Mutations in a nanobody directed at a mannose-6-phosphate isomerase-like protein

The surface covered by the binder was a patch of β-strands and adjoining loops, with charged, polar and small nonpolar side chains. It belonged to a mannose-6-phosphate isomerase-like protein of the cupin superfamily from Alphaproteobacteria, and the binder was a 124-residue nanobody. All structures were modeled, and the effects on binding were estimated from them without any experimental test.

Target sequence: MRLLLALAGGSLAHFELPAGAVSHAVTHRTVEELWYVVAGAARLWRRAGSEERIEPLAPGTAVTIPLGTAFQFRAEGDEPFAFVAVTMPPWPGADEAVAVEGPWTATVSAGR

Starting nanobody: QVQLVESGGGLVQAGGSLKVSCAASGRPVSLAAMAWFRQAPGKEREFVSGILLSGYTLYADSVKGRFTISRDNTKNTVSLQMDSLKPEDTAVYYCAATLFELSDNTRPENYYYWGQGTQVTVSS

Predicted complex (target, then binder):
């Protein structure tokens, strides 16, 4: 994750997964997010309460990550997956993401 | 657990008006994307109108200018005001919700919670 900009109400970040890579399954402690996909394709898993979904993502797709959502994503195809995210409130740092169980085995190192 | 209950359906003459409402419990309507779908006998469930978390509204082409969706956060309801009703508007009207917005909001499979429906019948 690259933090690009911030204001008092939120942060703007760029996130990228290598082709075929799988993110950690996480939940956030304090932030909610909006995503806009800029490159590649992915699948996104989300769970909150009883609602659980897996959805395809492609350039131009936008999604919400409400506070307390468990989520994981995996790049599909032969190109990197990338999106821009707004975090609200501003991204507070490395301890924000808390590991959870997700549907896929992560292939990236700890972090983001 | 979110529960949705529709009300306000009934019989109305063509050209008339009717308001259907959806009462939500378990979570605030301001924290969900909400939509109305309808299903006539022998047809697939079709999108009618939606309201996003932001309050942005969507309408199917067939109802634009005649139907108005609104959200009341105090009563925890979403309503559909239906004006200039036509016989082809006859259907069971379903309220639907999801906690996870996706930019394509018109597909029934993008909604997780569903009410039992309320019948609207428009006579000629």
């Amino acid at each position: 994750m690259r933090l690009l900009l911030a204001l008092a109400g939120g942060s703007l970040a760029h996130f990228e997964l290598p082709a075929g890579a799988v993110s950690h399954a996480v939940t956030h402690r304090t932030v909610e997010e909006l995503w806009y996909v800029v490159a590649g394709a992915a699948r996104l898993w989300r769970r909150a309460g009883s609602e659980e979904r897996i959805e395809p993502l492609a350039p131009g797709t936008a999604v919400t990550i409400p506070l307390g959502t468990a989520f994981q994503f995996r790049a599909e195809g032969d190109e990197p997956f990338a999106f821009v995210a707004v975090t609200m409130p501003p991204w507070p740092g490395a301890d924000e993401a808390v590991a959870v169980e997700g549907p896929w085995t992560a292939t990236v190192s700890a972090g983001r | 657990q979110v529960q949705l209950v529709e009300s306000g359906g009934g019989l109305v003459q063509a050209g008339g008006s009717l308001k259907v409402s959806c009462a939500a419990s378990g979570r605030p309507v301001s924290l969900a994307a909400m939509a109305w779908f309808r299903q006539a006998p022998g047809k697939e469930r079709e999108f009618v109108s939606g309201i996003l978390l932001s309050g942005y509204t969507l309408y199917a082409d067939s109802v634009k200018g005649r139907f108005t969706i609104s959200r009341d956060n105090t009563k925890n309801t979403v309503s559909l005001q239906m004006d200039s009703l036509k016989p082809e508007d006859t259907a069971v009207y379903y309220c639907a919700a999801t906690l996870f917005e996706l930019s394509d909001n018109t597909r029934p499979e993008n909604y997780y919670y569903w009410g039992q429906g309320t019948q609207v019948t428009v006579s000629s």

Residues were numbered sequentially along each chain, not by an antibody scheme. All mutations were in the nanobody, in its CDR3 loop unless noted. Each design was made from the running best and compared with it, and its mutations were kept only if it ranked higher. The starting nanobody could not be placed reliably on the target.

Design 1 introduced E101D, S103T and N110Q, at positions whose original contacts were therefore unknown. It was predicted to leave binding about the same and was not kept. In its model, D101 formed backbone hydrogen bonds to target R46 and T64, T103 paired with target A62, and the Q110 backbone bonded to target R53. These contacts relied mostly on the main chain, which may explain why conservative replacements mattered little.

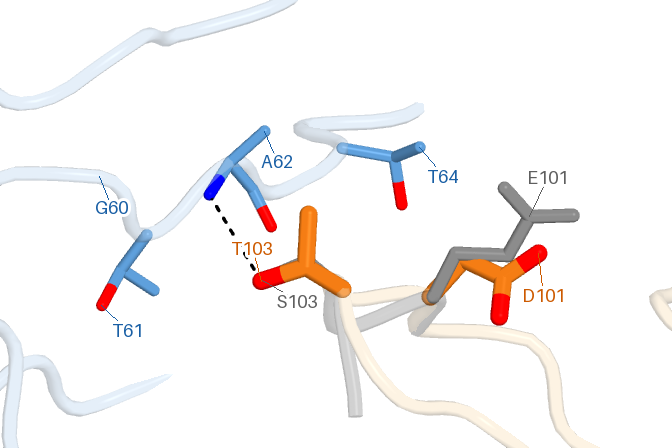
E101D and S103T near target G60, T61, A62 and T64, with old side chains in gray, new ones in orange and target residues in blue. The close-ups each come from a single predicted structure, whose polar contacts are dashed; the description keeps to bonds found in a majority of the models.

Design 2 made T98S and L99H, again without known starting contacts. The pair was predicted to boost binding and gave a new running best. S98 hydrogen-bonded to target E51 and R53, while H99 rested against target A48 and E51 and bonded to E51 through its backbone. A small hydroxyl residue and a polar ring plausibly suited this charged area, although their contributions could not be separated.

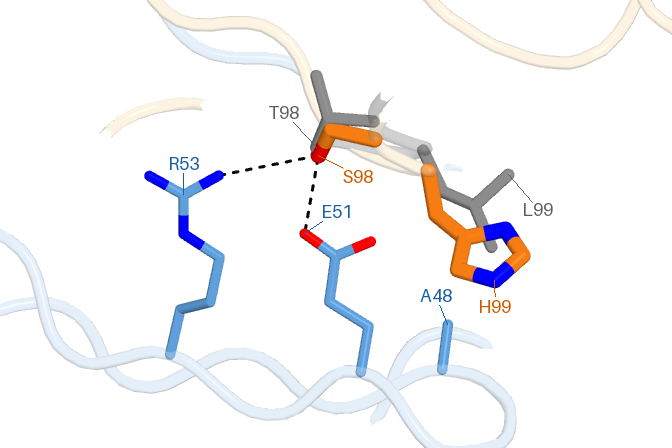
L99H and T98S with target A48, E51 and R53.

Design 3 combined F100Y, E101T and Y113N. F100 had nestled among target R46, R47, A48, E51, P66 and T69, E101 had made backbone bonds to target R46 and T64, and Y113 had bonded to target S50. Affinity was expected to fall sharply, and no reliable complex emerged. An added hydroxyl may have fitted poorly in the enclosed space around F100, but either accompanying mutation could also have been responsible.

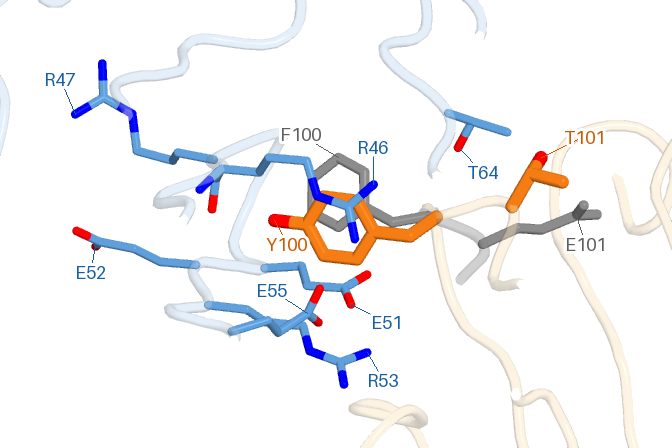
F100Y and E101T, overlaid on the earlier design's pose, near target R46, R47, E51, R53 and T64.

In design 4, Y111E and Y112Q replaced adjacent tyrosines. Y111 had only grazed target R53, whereas Y112 had lain against target S50 and E51 and bonded to the S50 backbone. The mutations were predicted to weaken binding greatly, leaving the nanobody's placement uncertain. Loss of the more engaged ring, Y112, seemed the likelier cause.

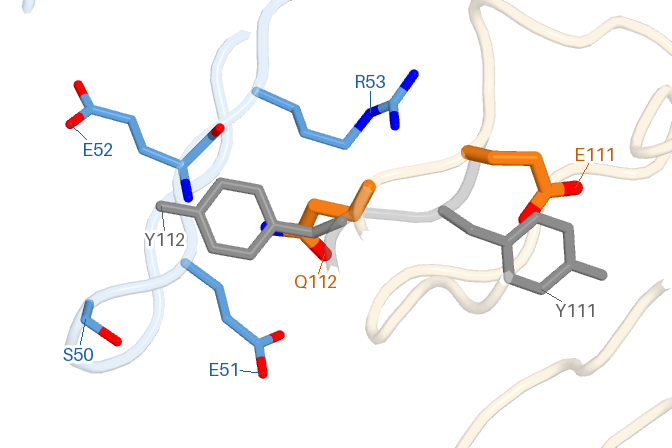
Y112Q and Y111E beside target S50, E51, E52 and R53.

Design 5 carried F100Y, N110R and Y112N. These altered the phenylalanine lying between target R46 and P66, an asparagine whose backbone bonded to target R53, and the tyrosine against target S50. A large reduction in affinity was expected, and the model gave no dependable contacts. Besides disturbing both aromatic positions, the design may have brought a positive charge too close to target R53.

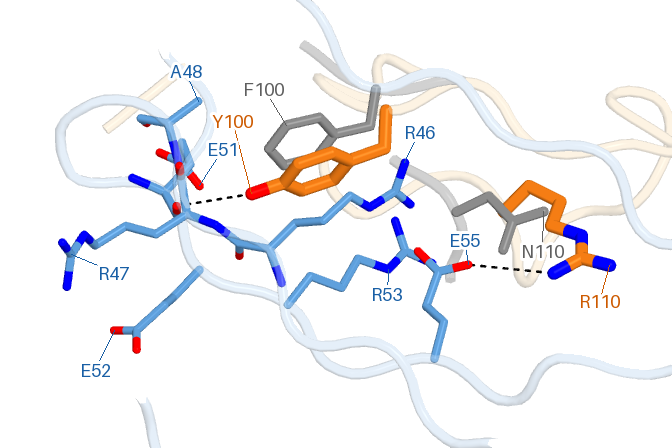
F100Y and N110R with target R46, R47, A48, E51, R53 and E55.

Design 6 comprised H99L, S103A and R107E. H99 had contacted target A48 and E51, S103 had bonded to the target A62 backbone through both its main chain and side chain, and R107 had no persistent partner. The set was predicted to diminish binding severely. As with the starting nanobody, which also had L99, no clear binding mode was found. That suggested a role for the histidine, though the S103 hydroxyl was removed too.

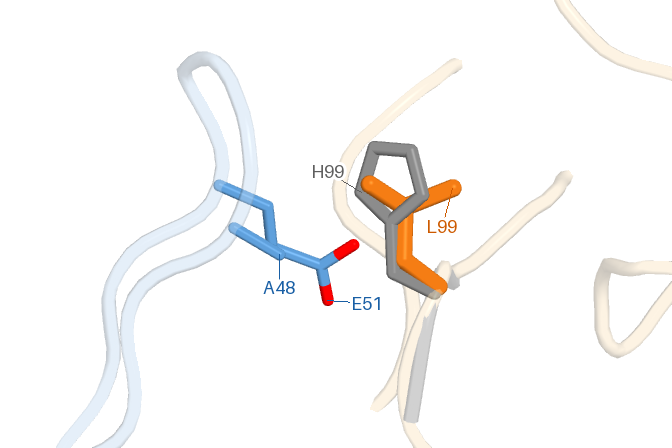
H99L next to target A48 and E51.

Design 7 introduced E101A, L102I and E109S. E101 had bonded through its backbone to target R46 and T64 and leaned on T64, L102 had touched target E55 and V63, and the E109 backbone had bonded to target R53. This design was expected to enhance affinity and became the running best. A101 and S109 retained the backbone bonds, so neither glutamate side chain appeared necessary. I102 additionally reached target T61, and this packing or the reduced negative charge may have helped.

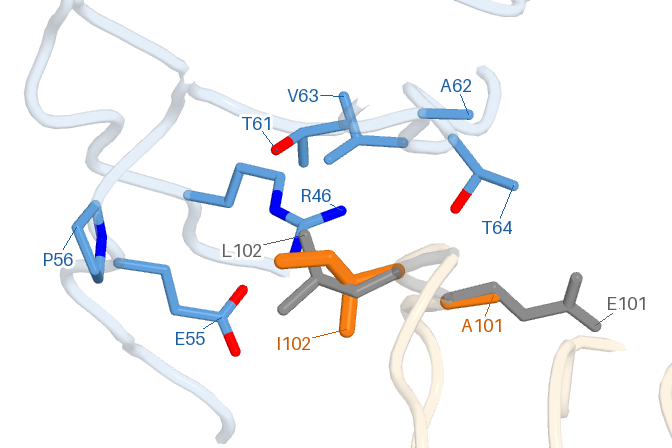
E101A and L102I with target R46, E55, T61, V63 and T64.

Design 8 applied H99V, S103K and N110P to residues that had engaged target A48 and E51, target A62, and target R53, respectively. Binding was predicted to weaken markedly, and the nanobody lost its defined position. The histidine ring and serine hydroxyl were both gone, and proline, which lacks a backbone NH, may also have distorted the loop near target R53.

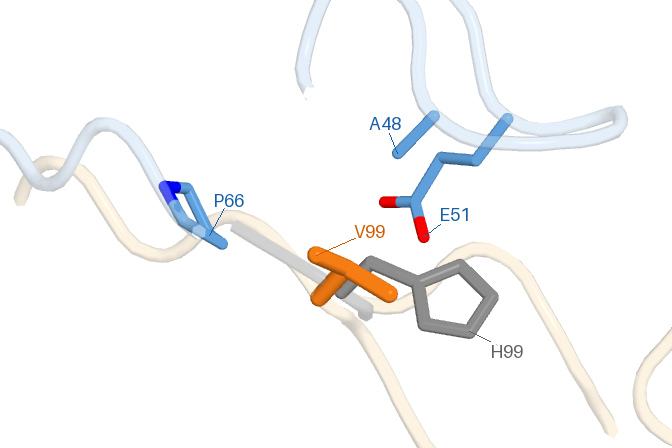
H99V near target A48, E51 and P66.

Design 9 joined A32L and A33V in CDR1 with N110D. A32 had brushed target T64, A33 had no lasting contact, and N110 had made a backbone bond to target R53. The combination was predicted to strengthen binding and was carried forward. Neither new CDR1 residue held onto the target. D110 kept the backbone bond, and its charge may have complemented target R53 despite the nearby acid E55. Elsewhere in the nanobody, H99 gained a side-chain bond to target E51, while S103 no longer pressed against target A62.

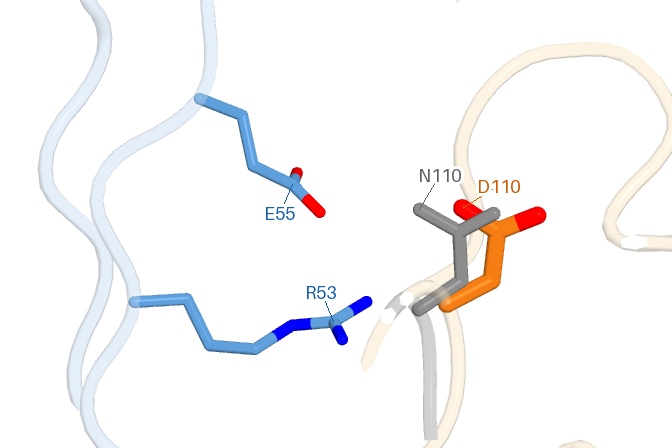
N110D with target R53 and E55.

Design 10 placed glutamates through H99E, I102E and R107E. H99 had bonded to target E51, I102 had lain against target E55, T61 and V63, and R107 had stayed clear. These mutations were expected to reduce affinity greatly, and the complex could not be modeled with confidence. Repulsion was a plausible cause, since positions 99 and 102 each faced a target glutamate.

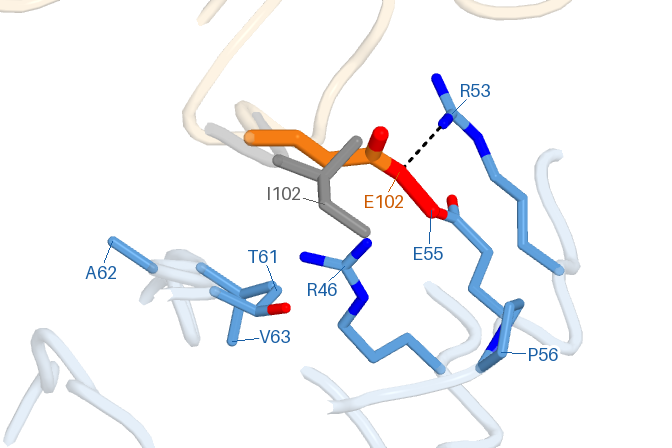
I102E among target R46, R53, E55, T61 and V63.

Design 11 made A101L, S103A and Y111K. A101 and S103 had paired with the target backbone at T64 and A62, and Y111 had lightly touched target R53. A steep loss of binding was predicted, with no trustworthy placement. Removing the S103 hydroxyl may have loosened the pairing. Size alone was a weak explanation at position 101, which had earlier accommodated glutamate.

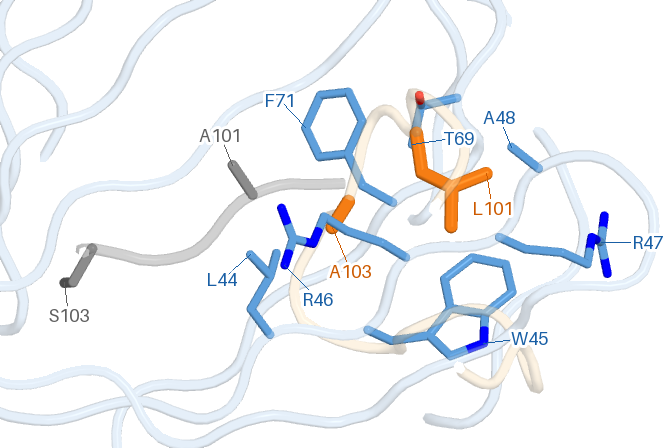
A101L and S103A, superposed on the earlier design's pose, with target W45, R46, R47, A48 and T69.

Design 12 brought together S98E, F100Y and Y113H. S98 had bonded to target E51, F100 had filled the space bordered by target R46, A48 and P66, and Y113 had contacted target S50 and E51. The design was predicted to diminish binding substantially, and its contacts were unresolved. E98 may have been repelled by target E51, adding to any cost of the two ring changes.

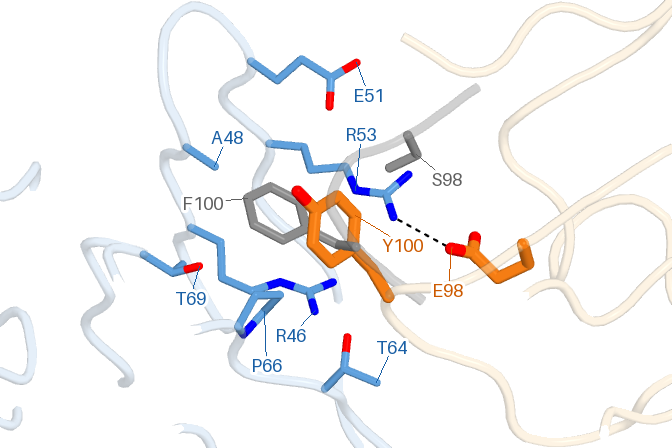
F100Y and S98E near target R46, A48, E51, R53 and P66.

Design 13 used S98Q, F100Y and I102E, replacing the serine bonded to target E51, the same enclosed phenylalanine, and the isoleucine against target E55, T61 and V63. Affinity was expected to drop heavily, and no convincing complex formed in the model. E102 may have been repelled by target E55. Every design containing F100Y had so far lost its placement, although always alongside other mutations.

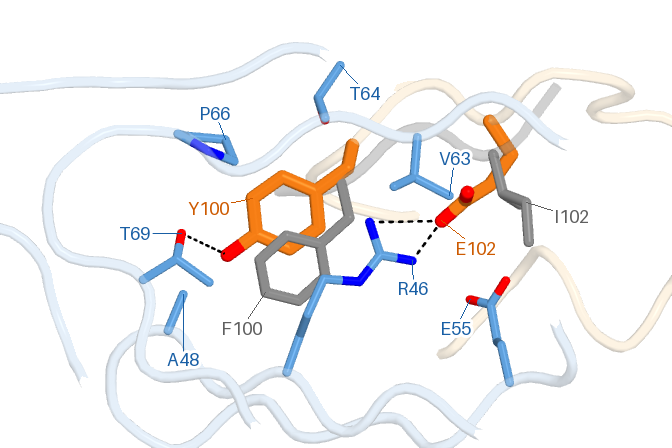
F100Y and I102E with target R46, A48, E55, V63 and P66.

Design 14 changed three consecutive tyrosines with Y111F, Y112F and Y113P. Y111 had skimmed target R53, while Y112 and Y113 had each bonded to target S50 and rested on E51. This was predicted to weaken binding severely, leaving the interface undefined. Phenylalanine kept the ring but lacked the hydroxyl, so lost bonds to target S50 may have mattered, as may the backbone constraint of proline.

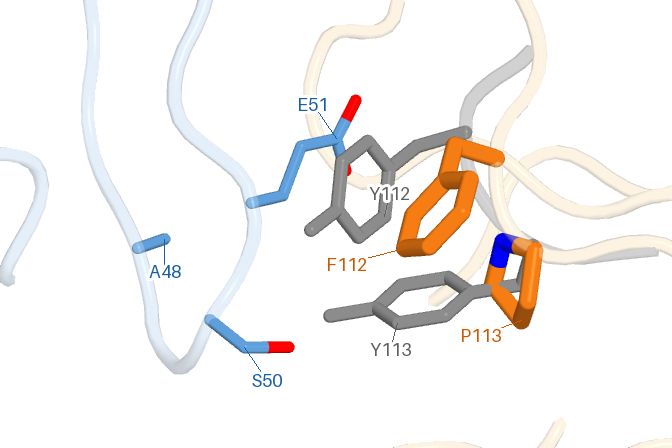
Y112F and Y113P, laid onto the earlier design's pose, beside target A48, S50 and E51.

Design 15 combined L52Y and L53Q in CDR2 with T106I. None of the original residues had consistently touched the target. The mutations were predicted to boost binding, and the design became the running best. The only new contact was a glancing one between nanobody Q53 and target P66, too little to explain the gain.

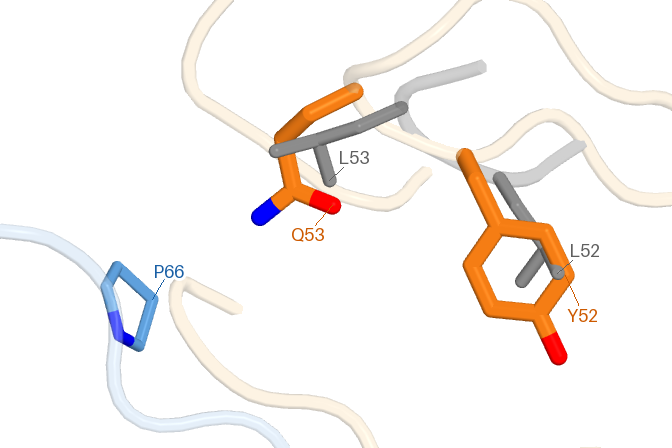
Nanobody mutations L53Q and L52Y with target P66.

Design 16 introduced I102F, S109E and Y112K. I102 had contacted target E55, T61 and V63, the S109 backbone had bonded to target R53, and Y112 had engaged target S50 and E51. It was expected to reduce affinity and was set aside. F102 and E109 kept their predecessors' partners, and F100 gained contact with target R53. K112 still touched target E51 but lost S50 entirely, which was the most evident explanation.

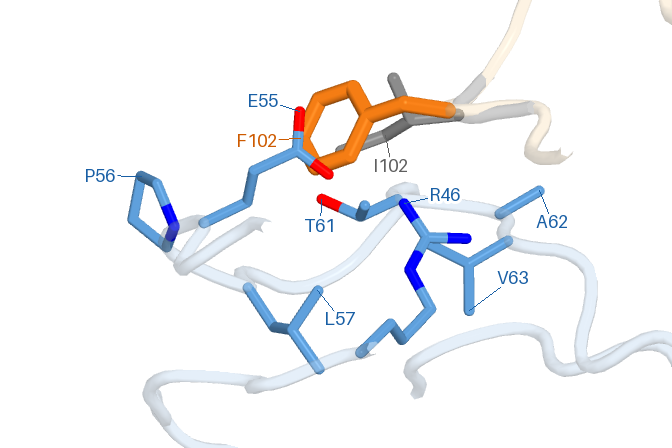
I102F with target R46, E55, T61, A62 and V63.

Design 17 placed lysines through H99K, F100K and I102K. The old side chains had together covered the target from R46, A48 and E51 to E55, V63 and P66. Binding was predicted to diminish drastically, with no credible docking position. Flexible, charged side chains probably could not reproduce that packing, and K100 may have been repelled by the target arginines.

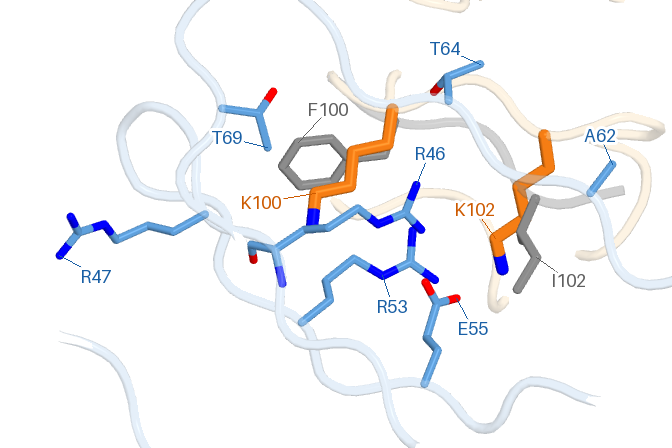
F100K and I102K, overlaid on the earlier design's pose, near target R46, R47, R53, E55 and T64.

Design 18 paired S54G and Y56G in CDR2 with I102T. Neither CDR2 residue had a regular partner, and I102 had lain against target E55, T61 and V63. These mutations were predicted to strengthen binding and produced a new running best. T102 gave up target T61 but stayed against E55 and V63 and added hydrogen bonds to R46 and E55. Threonine likely suited this partly charged site by offering both a hydroxyl and a methyl group, though the glycines, which made no contacts, may have helped indirectly. S98 and the F100 backbone gained bonds to target R53, and H99 gained one to the target A48 backbone. F100 lost target T69, and S109 lost its bond to target R53.

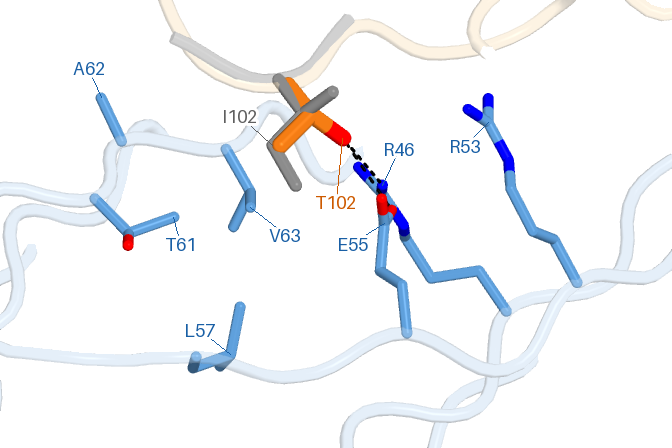
I102T with target R46, R53, E55, T61 and V63.

Design 19 made T102S, S103E and Y112I. T102 had contacted target R46, E55 and V63, S103 had bonded to target A62, and Y112 had engaged target S50 and E51. The design was expected to reduce affinity greatly and was not kept. S102 preserved the hydrogen bonds but lost the packing, E103 kept the bonds to target A62 and touched T61, and I112 contacted only target E51. H99 also lost its bond to target A48. The missing threonine methyl group and tyrosine ring were plausible causes.

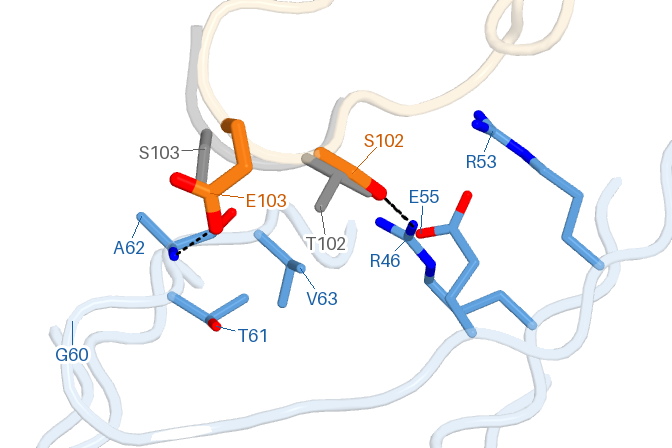
T102S and S103E near target R46, E55, T61, A62 and V63.

Design 18 was the best overall, with a confidently modeled interface and far stronger predicted binding than the starting nanobody. It carried A32L, A33V, L52Y, L53Q, S54G, Y56G, T98S, L99H, E101A, L102T, T106I, E109S and N110D.

Final nanobody: QVQLVESGGGLVQAGGSLKVSCAASGRPVSLLVMAWFRQAPGKEREFVSGIYQGGGTLYADSVKGRFTISRDNTKNTVSLQMDSLKPEDTAVYYCAASHFATSDNIRPSDYYYWGQGTQVTVSS

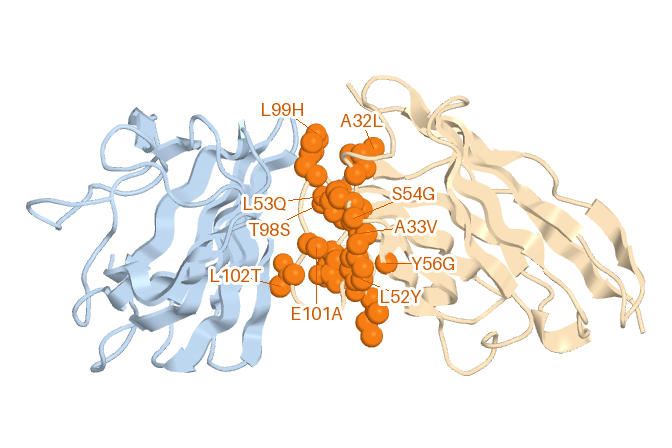
The final complex, with the target in pale blue, the nanobody in pale orange and side chains that differ from the start as orange spheres.

The predictions favored an interface carried almost entirely by CDR3, with an additional bond from framework Q1 to target S50. At its center were a small hydroxyl residue at nanobody position 98 for target E51 and R53, histidine at 99 for target A48 and E51, and phenylalanine at 100 among target R46, R47, A48, E51, R53 and P66. Positions 101 and 103 paired with the target backbone at T64 and A62, for which alanine and serine sufficed. Between them, threonine at 102 combined polar bonds to target R46 and E55 with packing against V63. Aspartate at 110 formed a salt bridge with target R53 in the final model, and tyrosines at 112 and 113 held target S50.

The predictions disfavored designs that replaced H99, F100 or Y112, even conservatively, that put acids opposite target E51 or E55 at positions 98, 99 or 102, or that introduced proline at 110 or 113. Because mutations were always made in groups, these preferences remained inferences, best supported where the same pattern recurred.